# A helical minibinder on a TfoX N-terminal domain

The surface this binder covers is formed mainly by strands and their connecting loops, with aromatic and methionine side chains bordered by lysines and arginines. It belongs to a TfoX N-terminal domain-containing protein from the Microgenomates group. All structures and outcomes described here are computed predictions, and none comes from an experiment.

Target sequence: MAKDSGFHEYVMNEVLREIPGVTSRPMFGDWGIYQGGLFFALIADARLYFKVGETNKADYESAGSEPFVYKGRDGKAMTMAYWELPAEVIDNPTQVRSWVEKSVEVARKAKKR

Starting binder, 86 residues: MSEEEVLKALEELLELGKEAKSPEEFSKILIAFISIFYDYASAYGEDEDEDEYPGVVSEELNYYYRRMKELYREKVRELLRERRRR

Modelled complex:
């Protein structure tokens, strides 16, 4: 529950370095990440999650990524619209740009509804 | 999700958070809360020390944001107290 400033700095200064208009804000000891005011990613437990919708879900499935899932005390699972960014994407700046663009577009479309 | 569905989910997550038995369990509940709230909220802002969401949301949504913020602060204080007793 404490902030992990090392991973946060890595994400902002290295992974997302070339993405214009990226900002972050503290979020209950973790981090929310925005592009142009649109919330598209979060950092939790030293893991980076991007927003996923119908247009980019196959990318995450093909890479073997999984959604963030919460299981309540009654055993019911809640699947969130945020999936962990694959390690091979994190290490590839061209892929990072492409995957950010898709997640931001998912967020933009959701906001217009 | 409609606002009614969001509010119901946030209420359930707040109650589960109050009953969480470990920092790990609480962290997962908190992330779920954040995901649902921020997906629905249309604005953002920095508010580590304030009780209200700095964007534009209904009063009912702000109530749950405020309550979860209070609960988060209490859980952090409990964790810090445990570390000092080691």
């Amino acid at each position: 529950m404490a902030k992990d400033s090392g991973f946060h700095e890595y994400v902002m200064n290295e992974v997302l370095r070339e993405i214009p208009g990226v900002t972050s804000r503290p979020m209950f000891g973790d981090w929310g990440i925005y592009q142009g005011g649109l919330f598209f990613a979060l950092i939790a437990d030293a893991r980076l999650y991007f927003k996923v919708g119908e247009t980019n879900k196959a990318d995450y499935e093909s890479a073997g990524s999984e959604p963030f899932v919460y299981k309540g005390r009654d055993g019911k699972a809640m699947t969130m619209a945020y999936w962990e960014l694959p390690a091979e994407v994190i290490d590839n700046p061209t892929q990072v740009r492409s995957w950010v663009e898709k997640s931001v577009e998912v967020a933009r479309k959701a906001k217009k509804r | 999700m409609s606002e009614e569905e969001v509010l119901k989910a946030l209420e359930e997550l707040l109650e589960l958070g109050k009953e969480a038995k470990s920092p790990e369990e609480f962290s997962k509940i908190l992330i779920a809360f954040i995901s649902i709230f921020y997906d629905y909220a249309s604005a953002y802002g920095e508010d580590e020390d304030e009780d209200e969401y700095p964007g534009v949301v209904s009063e009912e949504l702000n109530y749950y944001y405020r309550r979860m913020k209070e609960l988060y602060r209490e859980k952090v204080r409990e964790l810090l107290r445990e570390r000092r007793r080691r």

The binder's second helix lies across target M27, F28, F39, F68, M80 and Y82. Its first helix rests against target Y70, and its third against target F28. Each step makes one or more replacements in the best design so far, initially the starting binder.

## The second helix and its neighbours

The first step, I31M/D39A/G45Y/E48Y, ranks worse. The variant cannot be placed reliably on the target, so its contacts are unknown. Binder D39 previously formed a salt bridge with target K51 and a hydrogen bond with Y82. Alanine can make neither, a plausible cost, although the other replacements may contribute. None is kept.

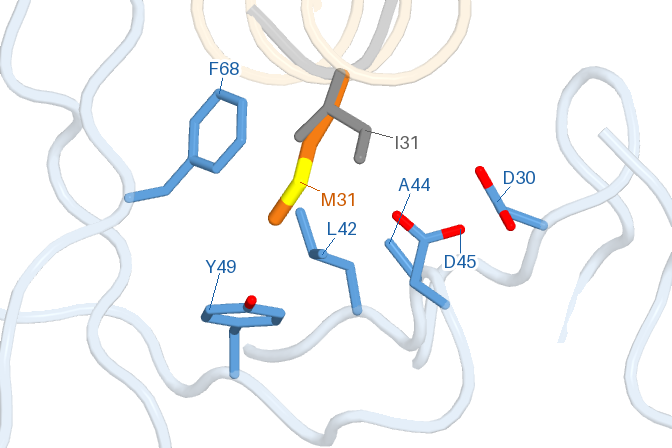
I31M near target A44 and F68, with the old side chain gray, the new one orange and target residues blue. Dashes in these pictures mark polar contacts in a single prediction; the text goes by what most predictions agree on, which may be fewer bonds.

With Y38L, the design is expected to be a stronger binder. Leucine touches target M27 and F39, as tyrosine did, but the pose shifts: binder K28 reaches target F68, binder F33 reaches F28, and binder I34 reaches D30, while a few other contacts lapse. The smaller, flexible side chain may let the helix settle more comfortably. This becomes the best design so far.

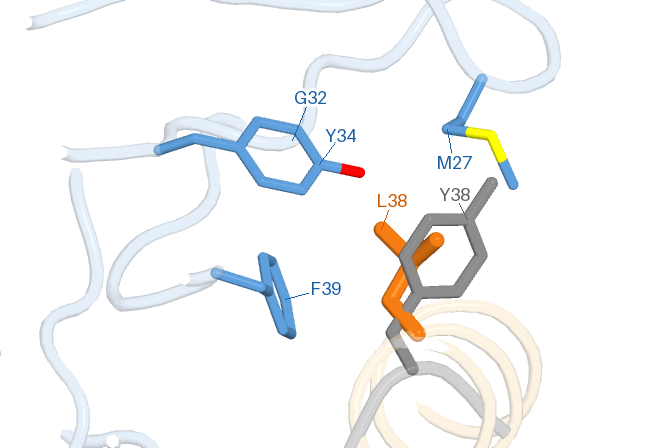
Y38L beside target M27, Y34 and F39.

E12Y/L13V/L30V/Y53I is predicted to be tolerated, with no gain. Binder Y12 adds a hydrogen bond to target D74 and touches M78, while V13 trades target Y70 for M78. Binder V30 still meets target F28, but I53 only grazes R25, which tyrosine lay against. Gains and losses may cancel, and the set is dropped.

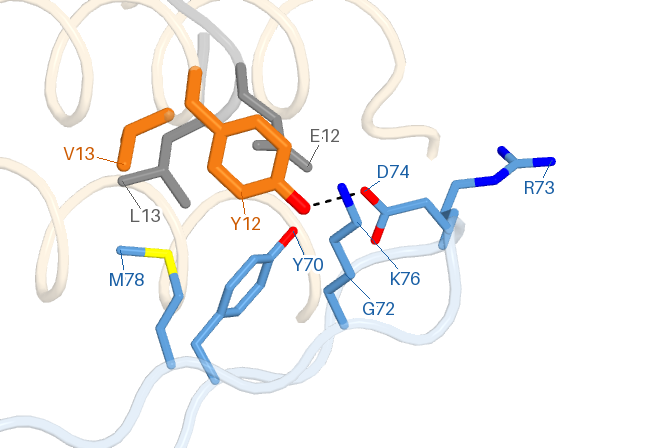
E12Y and L13V near target Y70, D74 and M78.

K28R leaves the ranking about where it was. Arginine keeps lysine's contact with target F68, extends to Y70 and donates a hydrogen bond to the backbone of V69. These additions bring no evident benefit, so lysine stays.

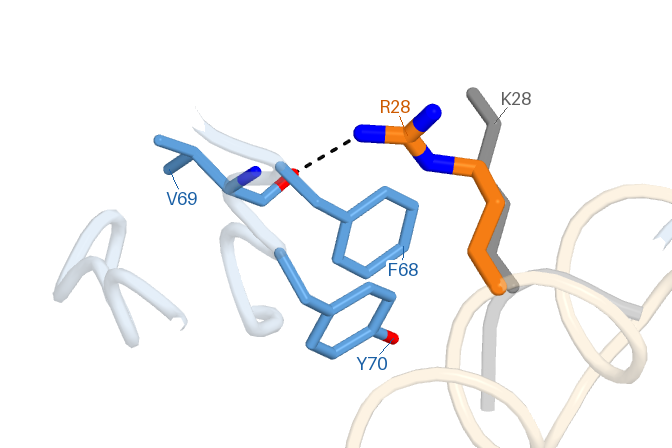
K28R alongside target F68, V69 and Y70.

The next step, I34A/D51P/Y53K, also ranks about level. Binder A34 still meets target M27 and F28 but no longer D30. Binder P51 just brushes target Y34, and K53 loses tyrosine's contact with R25. The pose shifts, drawing binder L16 and I29 off target Y70. Position 34 apparently needs little bulk, but nothing is carried forward.

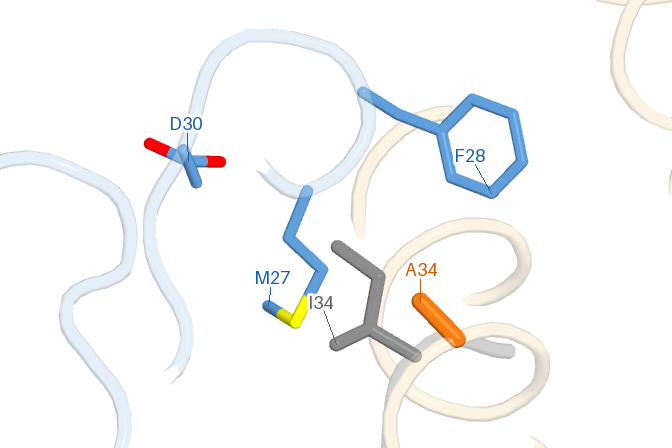
I34A facing target M27, F28 and D30.

For E12L/E15V/L16M/I31M, the prediction is essentially unchanged. Binder positions 12 and 15 make no lasting contact, and M16 takes over leucine's place at target Y70, which binder L13 leaves. Binder M31 reaches beyond target A44 and F68 to L42 and Y49, yet the broader coverage earns no advantage. The set is not kept.

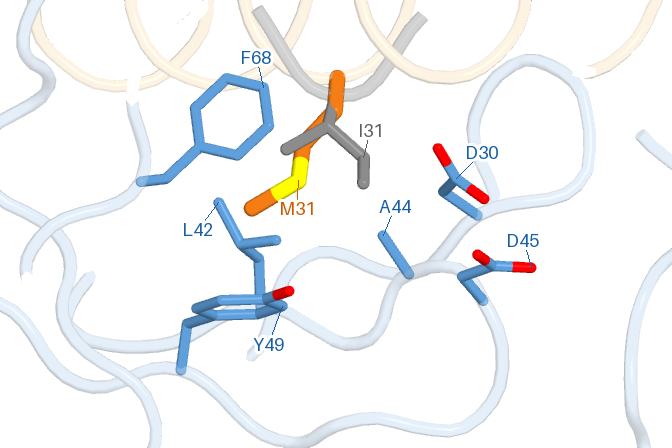
I31M among target L42, A44, Y49 and F68.

I31L alone is predicted to be tolerated, without improving the design. Like methionine, leucine adds target L42 and Y49 to isoleucine's contacts. The site seems to accept several hydrophobic shapes without rewarding the extra reach, and isoleucine remains.

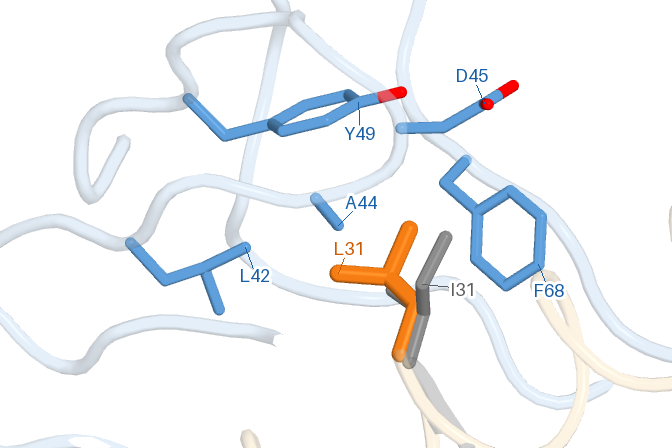
I31L among target L42, A44, Y49 and F68.

## The surface around target M27 and F28

E12N/E15D/K28Y/L38M is expected to give a weaker binder. Binder N12 and D15 have no steady partners, Y28 still touches target F68, and M38 retains M27 and F39. The pose moves, however, and binder D39 loses its hold on target Y82, hydrogen bond included. That loss may matter, though no single replacement can be blamed, and all are discarded.

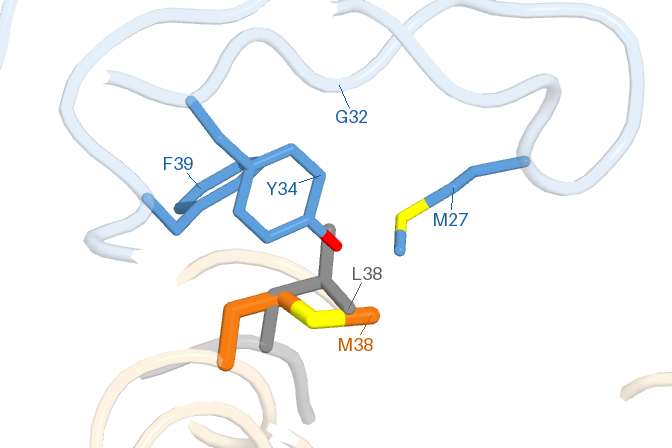
L38M beside target M27, Y34 and F39.

The design carrying E12G/K28M/L38Y ranks worse and is set aside. Binder M28 and Y38 keep their predecessors' partners, and G12 has none. As the pose shifts, binder F33 leaves target F28 and binder I34 leaves D30, undoing contacts that arrived with leucine. This fits a preference for leucine at 38, although glycine may also destabilize the first helix.

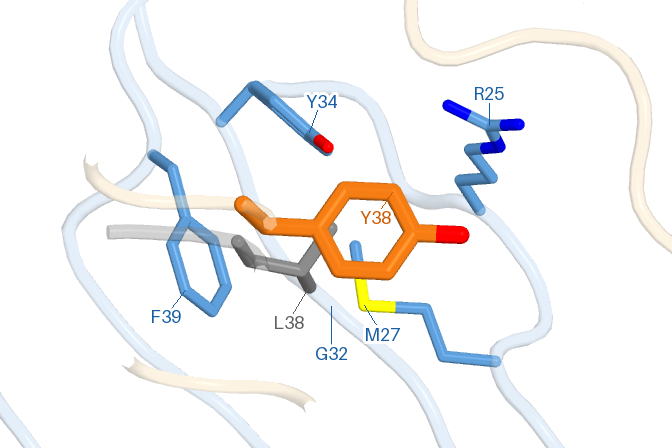
L38Y near target R25, M27 and F39.

K28R/Y65E/Y72F is predicted to be advantageous. Binder E65 gives up tyrosine's contact with target M27 but forms a salt bridge with R25 and still touches F28. Binder F72 stays against target F28, and R28 against F68. Binder S35, F37 and L38 gain contacts with target M80, M27 and R25, respectively. Since K28R alone was neutral, the third-helix replacements are the likelier source, perhaps through charge pairing. All three enter the best design so far.

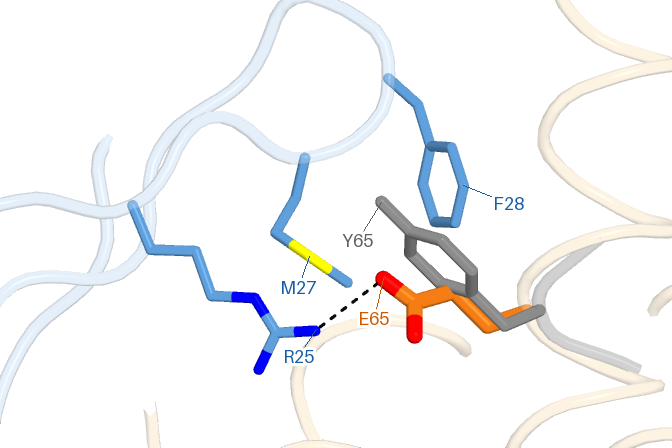
Y65E near target R25, M27 and F28.

E19K/S27G/E48P/M68F ranks far worse. Binder K19 brings a positive charge close to target R73, where glutamate had no steady contact. Binder G27 loses a faint contact with target D45, P48 still skims G37, and F68 takes methionine's place against target F28. Charge repulsion and a helix loosened by glycine are both possible causes. The set is rejected.

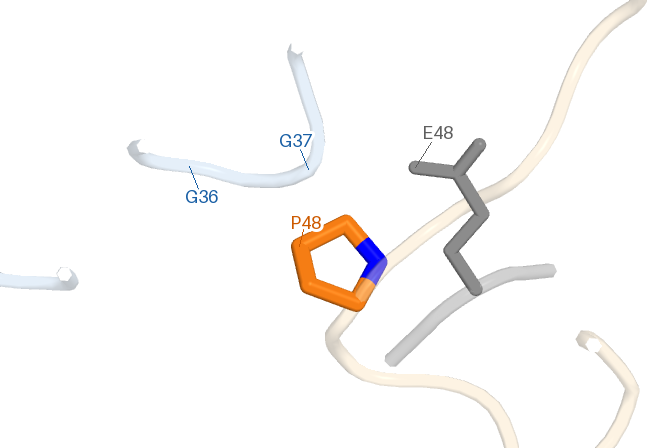
E48P near target G36 and G37, with the old binder laid onto the new pose.

## The patch around target F39

On its own, S42H is predicted to be damaging. Serine made a backbone hydrogen bond with target K111. Histidine instead presses against target L38, F39 and K111 and bonds to the backbone of A107, while binder S35 loses target M80 and binder Y44 loses K112. The larger ring may pry neighbouring contacts apart, and serine is retained.

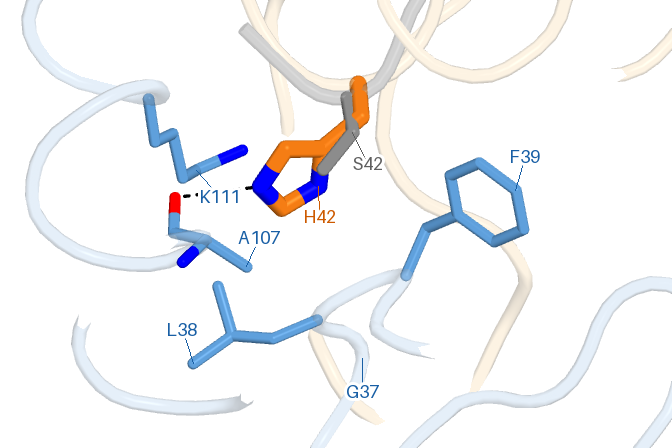
S42H among target L38, F39, A107 and K111.

A much weaker binder is expected from L13F/L30V/L38F/A43V. Binder F13 adds target M78 to its Y70 contact, and V30 stays on F28. Binder F38 exchanges target R25 for Y34, while V43 touches A110 and K112 but loses alanine's backbone hydrogen bond with K112. Binder F37 also leaves target M27. Added bulk at 38 or 43 may unseat the helix, and none of the replacements is kept.

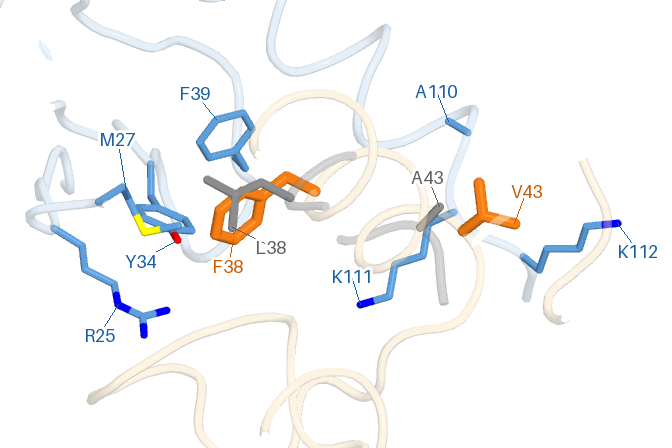
L38F and A43V near target M27, Y34, F39, A110 and K112.

L38V by itself ranks far worse. Leucine touched target R25, M27 and F39, whereas the valine variant has no dependable predicted placement. Valine is shorter, branches near the backbone and suits helices less well, so it may fail to fill this site. Hydrophobicity alone is evidently insufficient, and leucine stays.

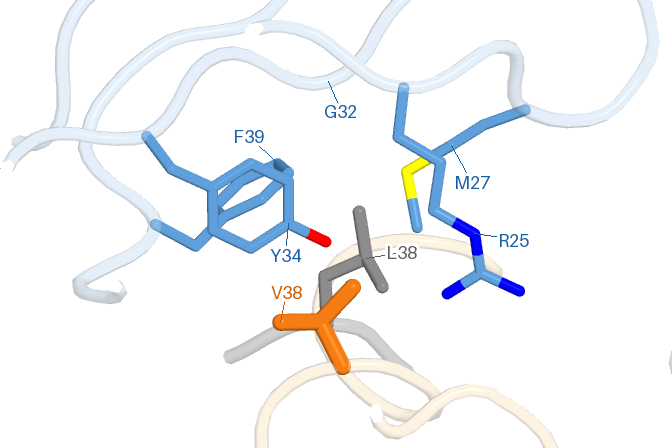
L38V near target R25, M27 and F39.

## The loops and the patch around target F68

K21Y/Y53V/F72L/L79I is predicted to be severely damaging and is dropped. No trustworthy complex emerges, even though the like-charge pairing of binder K21 with target R73 is removed. Binder Y53 previously rested on target R25 and P26, binder F72 on F28, and binder L79 grazed M1. Losing the aromatic rings could matter, but the cause is unresolved.

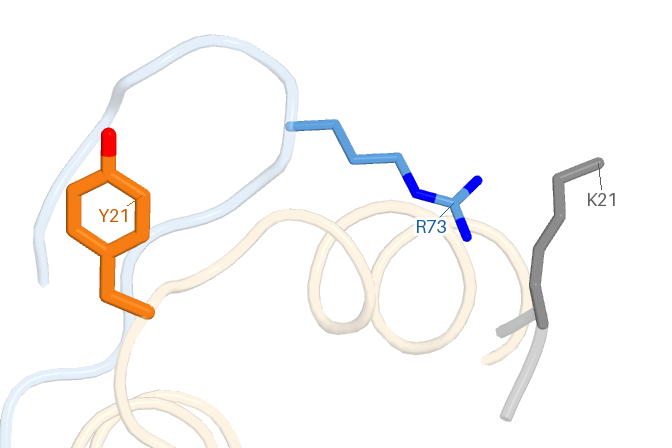
K21Y near target R73, with the variant laid onto the earlier design's pose.

I31S/I34V/S35I/E48P ranks better. Binder I35 extends serine's contacts with target M80 and Y82 to L42 and F68, placing a nonpolar side chain on a nonpolar patch. Binder S31 gives up target A44, keeps F68 and forms a hydrogen bond with D30. Binder V34 retains target M27 and F28, and P48 makes no steady contact. Binder E19 also gains a salt bridge with target R73. Positions 31 and 35 may benefit from exchanging polar and hydrophobic roles, though neither change is tested alone. All four are kept.

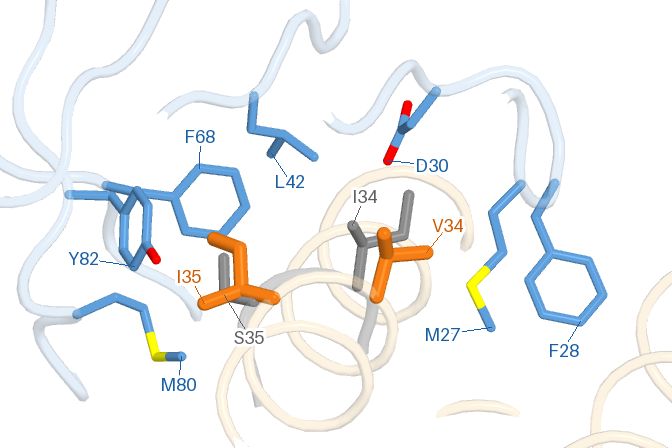
S35I and I34V near target M27, F28, L42, F68, M80 and Y82.

## The assembled interface

The best design overall carries K28R/I31S/I34V/S35I/Y38L/E48P/Y65E/Y72F. It ranks far better than the start, and its interface is predicted with confidence.

Final binder: MSEEEVLKALEELLELGKEAKSPEEFSRILSAFVIIFLDYASAYGEDPDEDEYPGVVSEELNYYERRMKELFREKVRELLRERRRR

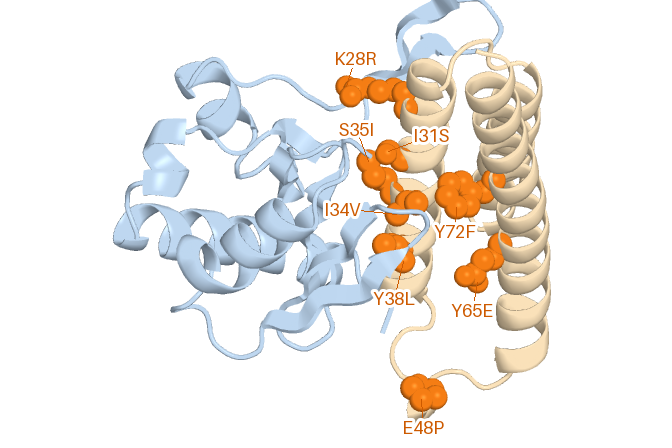
The whole final complex, with the target pale blue, the binder pale orange and side chains that differ from the start as orange spheres.

The predictions favor a closely fitted, largely hydrophobic second helix. The clearest preference is for leucine at binder position 38, against target M27 and F39. Binder I35 covers target L42, F68, M80 and Y82, and is favored in combination with a small, polar S31 and a compact V34. Nonpolar side chains at binder positions 30, 33, 68 and 72 surround target F28, while binder L13 and L16 cover Y70.

Around this core, the favored design has acidic side chains at binder 39, for target K51 and Y82, and at 19, for R73. It keeps small residues at 42 and 43, where backbone hydrogen bonds reach target K111 and K112. Binder E65 belongs to a favorable set, although its salt bridge is absent from the final model.

The predictions argue against valine or tyrosine at binder position 38 and histidine at 42. Less certainly, since these come with other replacements, they discourage phenylalanine or methionine at 38, valine at 43, lysine at 19 and loss of the acid at 39. Extra contacts are not enough in themselves: a side chain appears to help only when the surrounding helix stays well seated.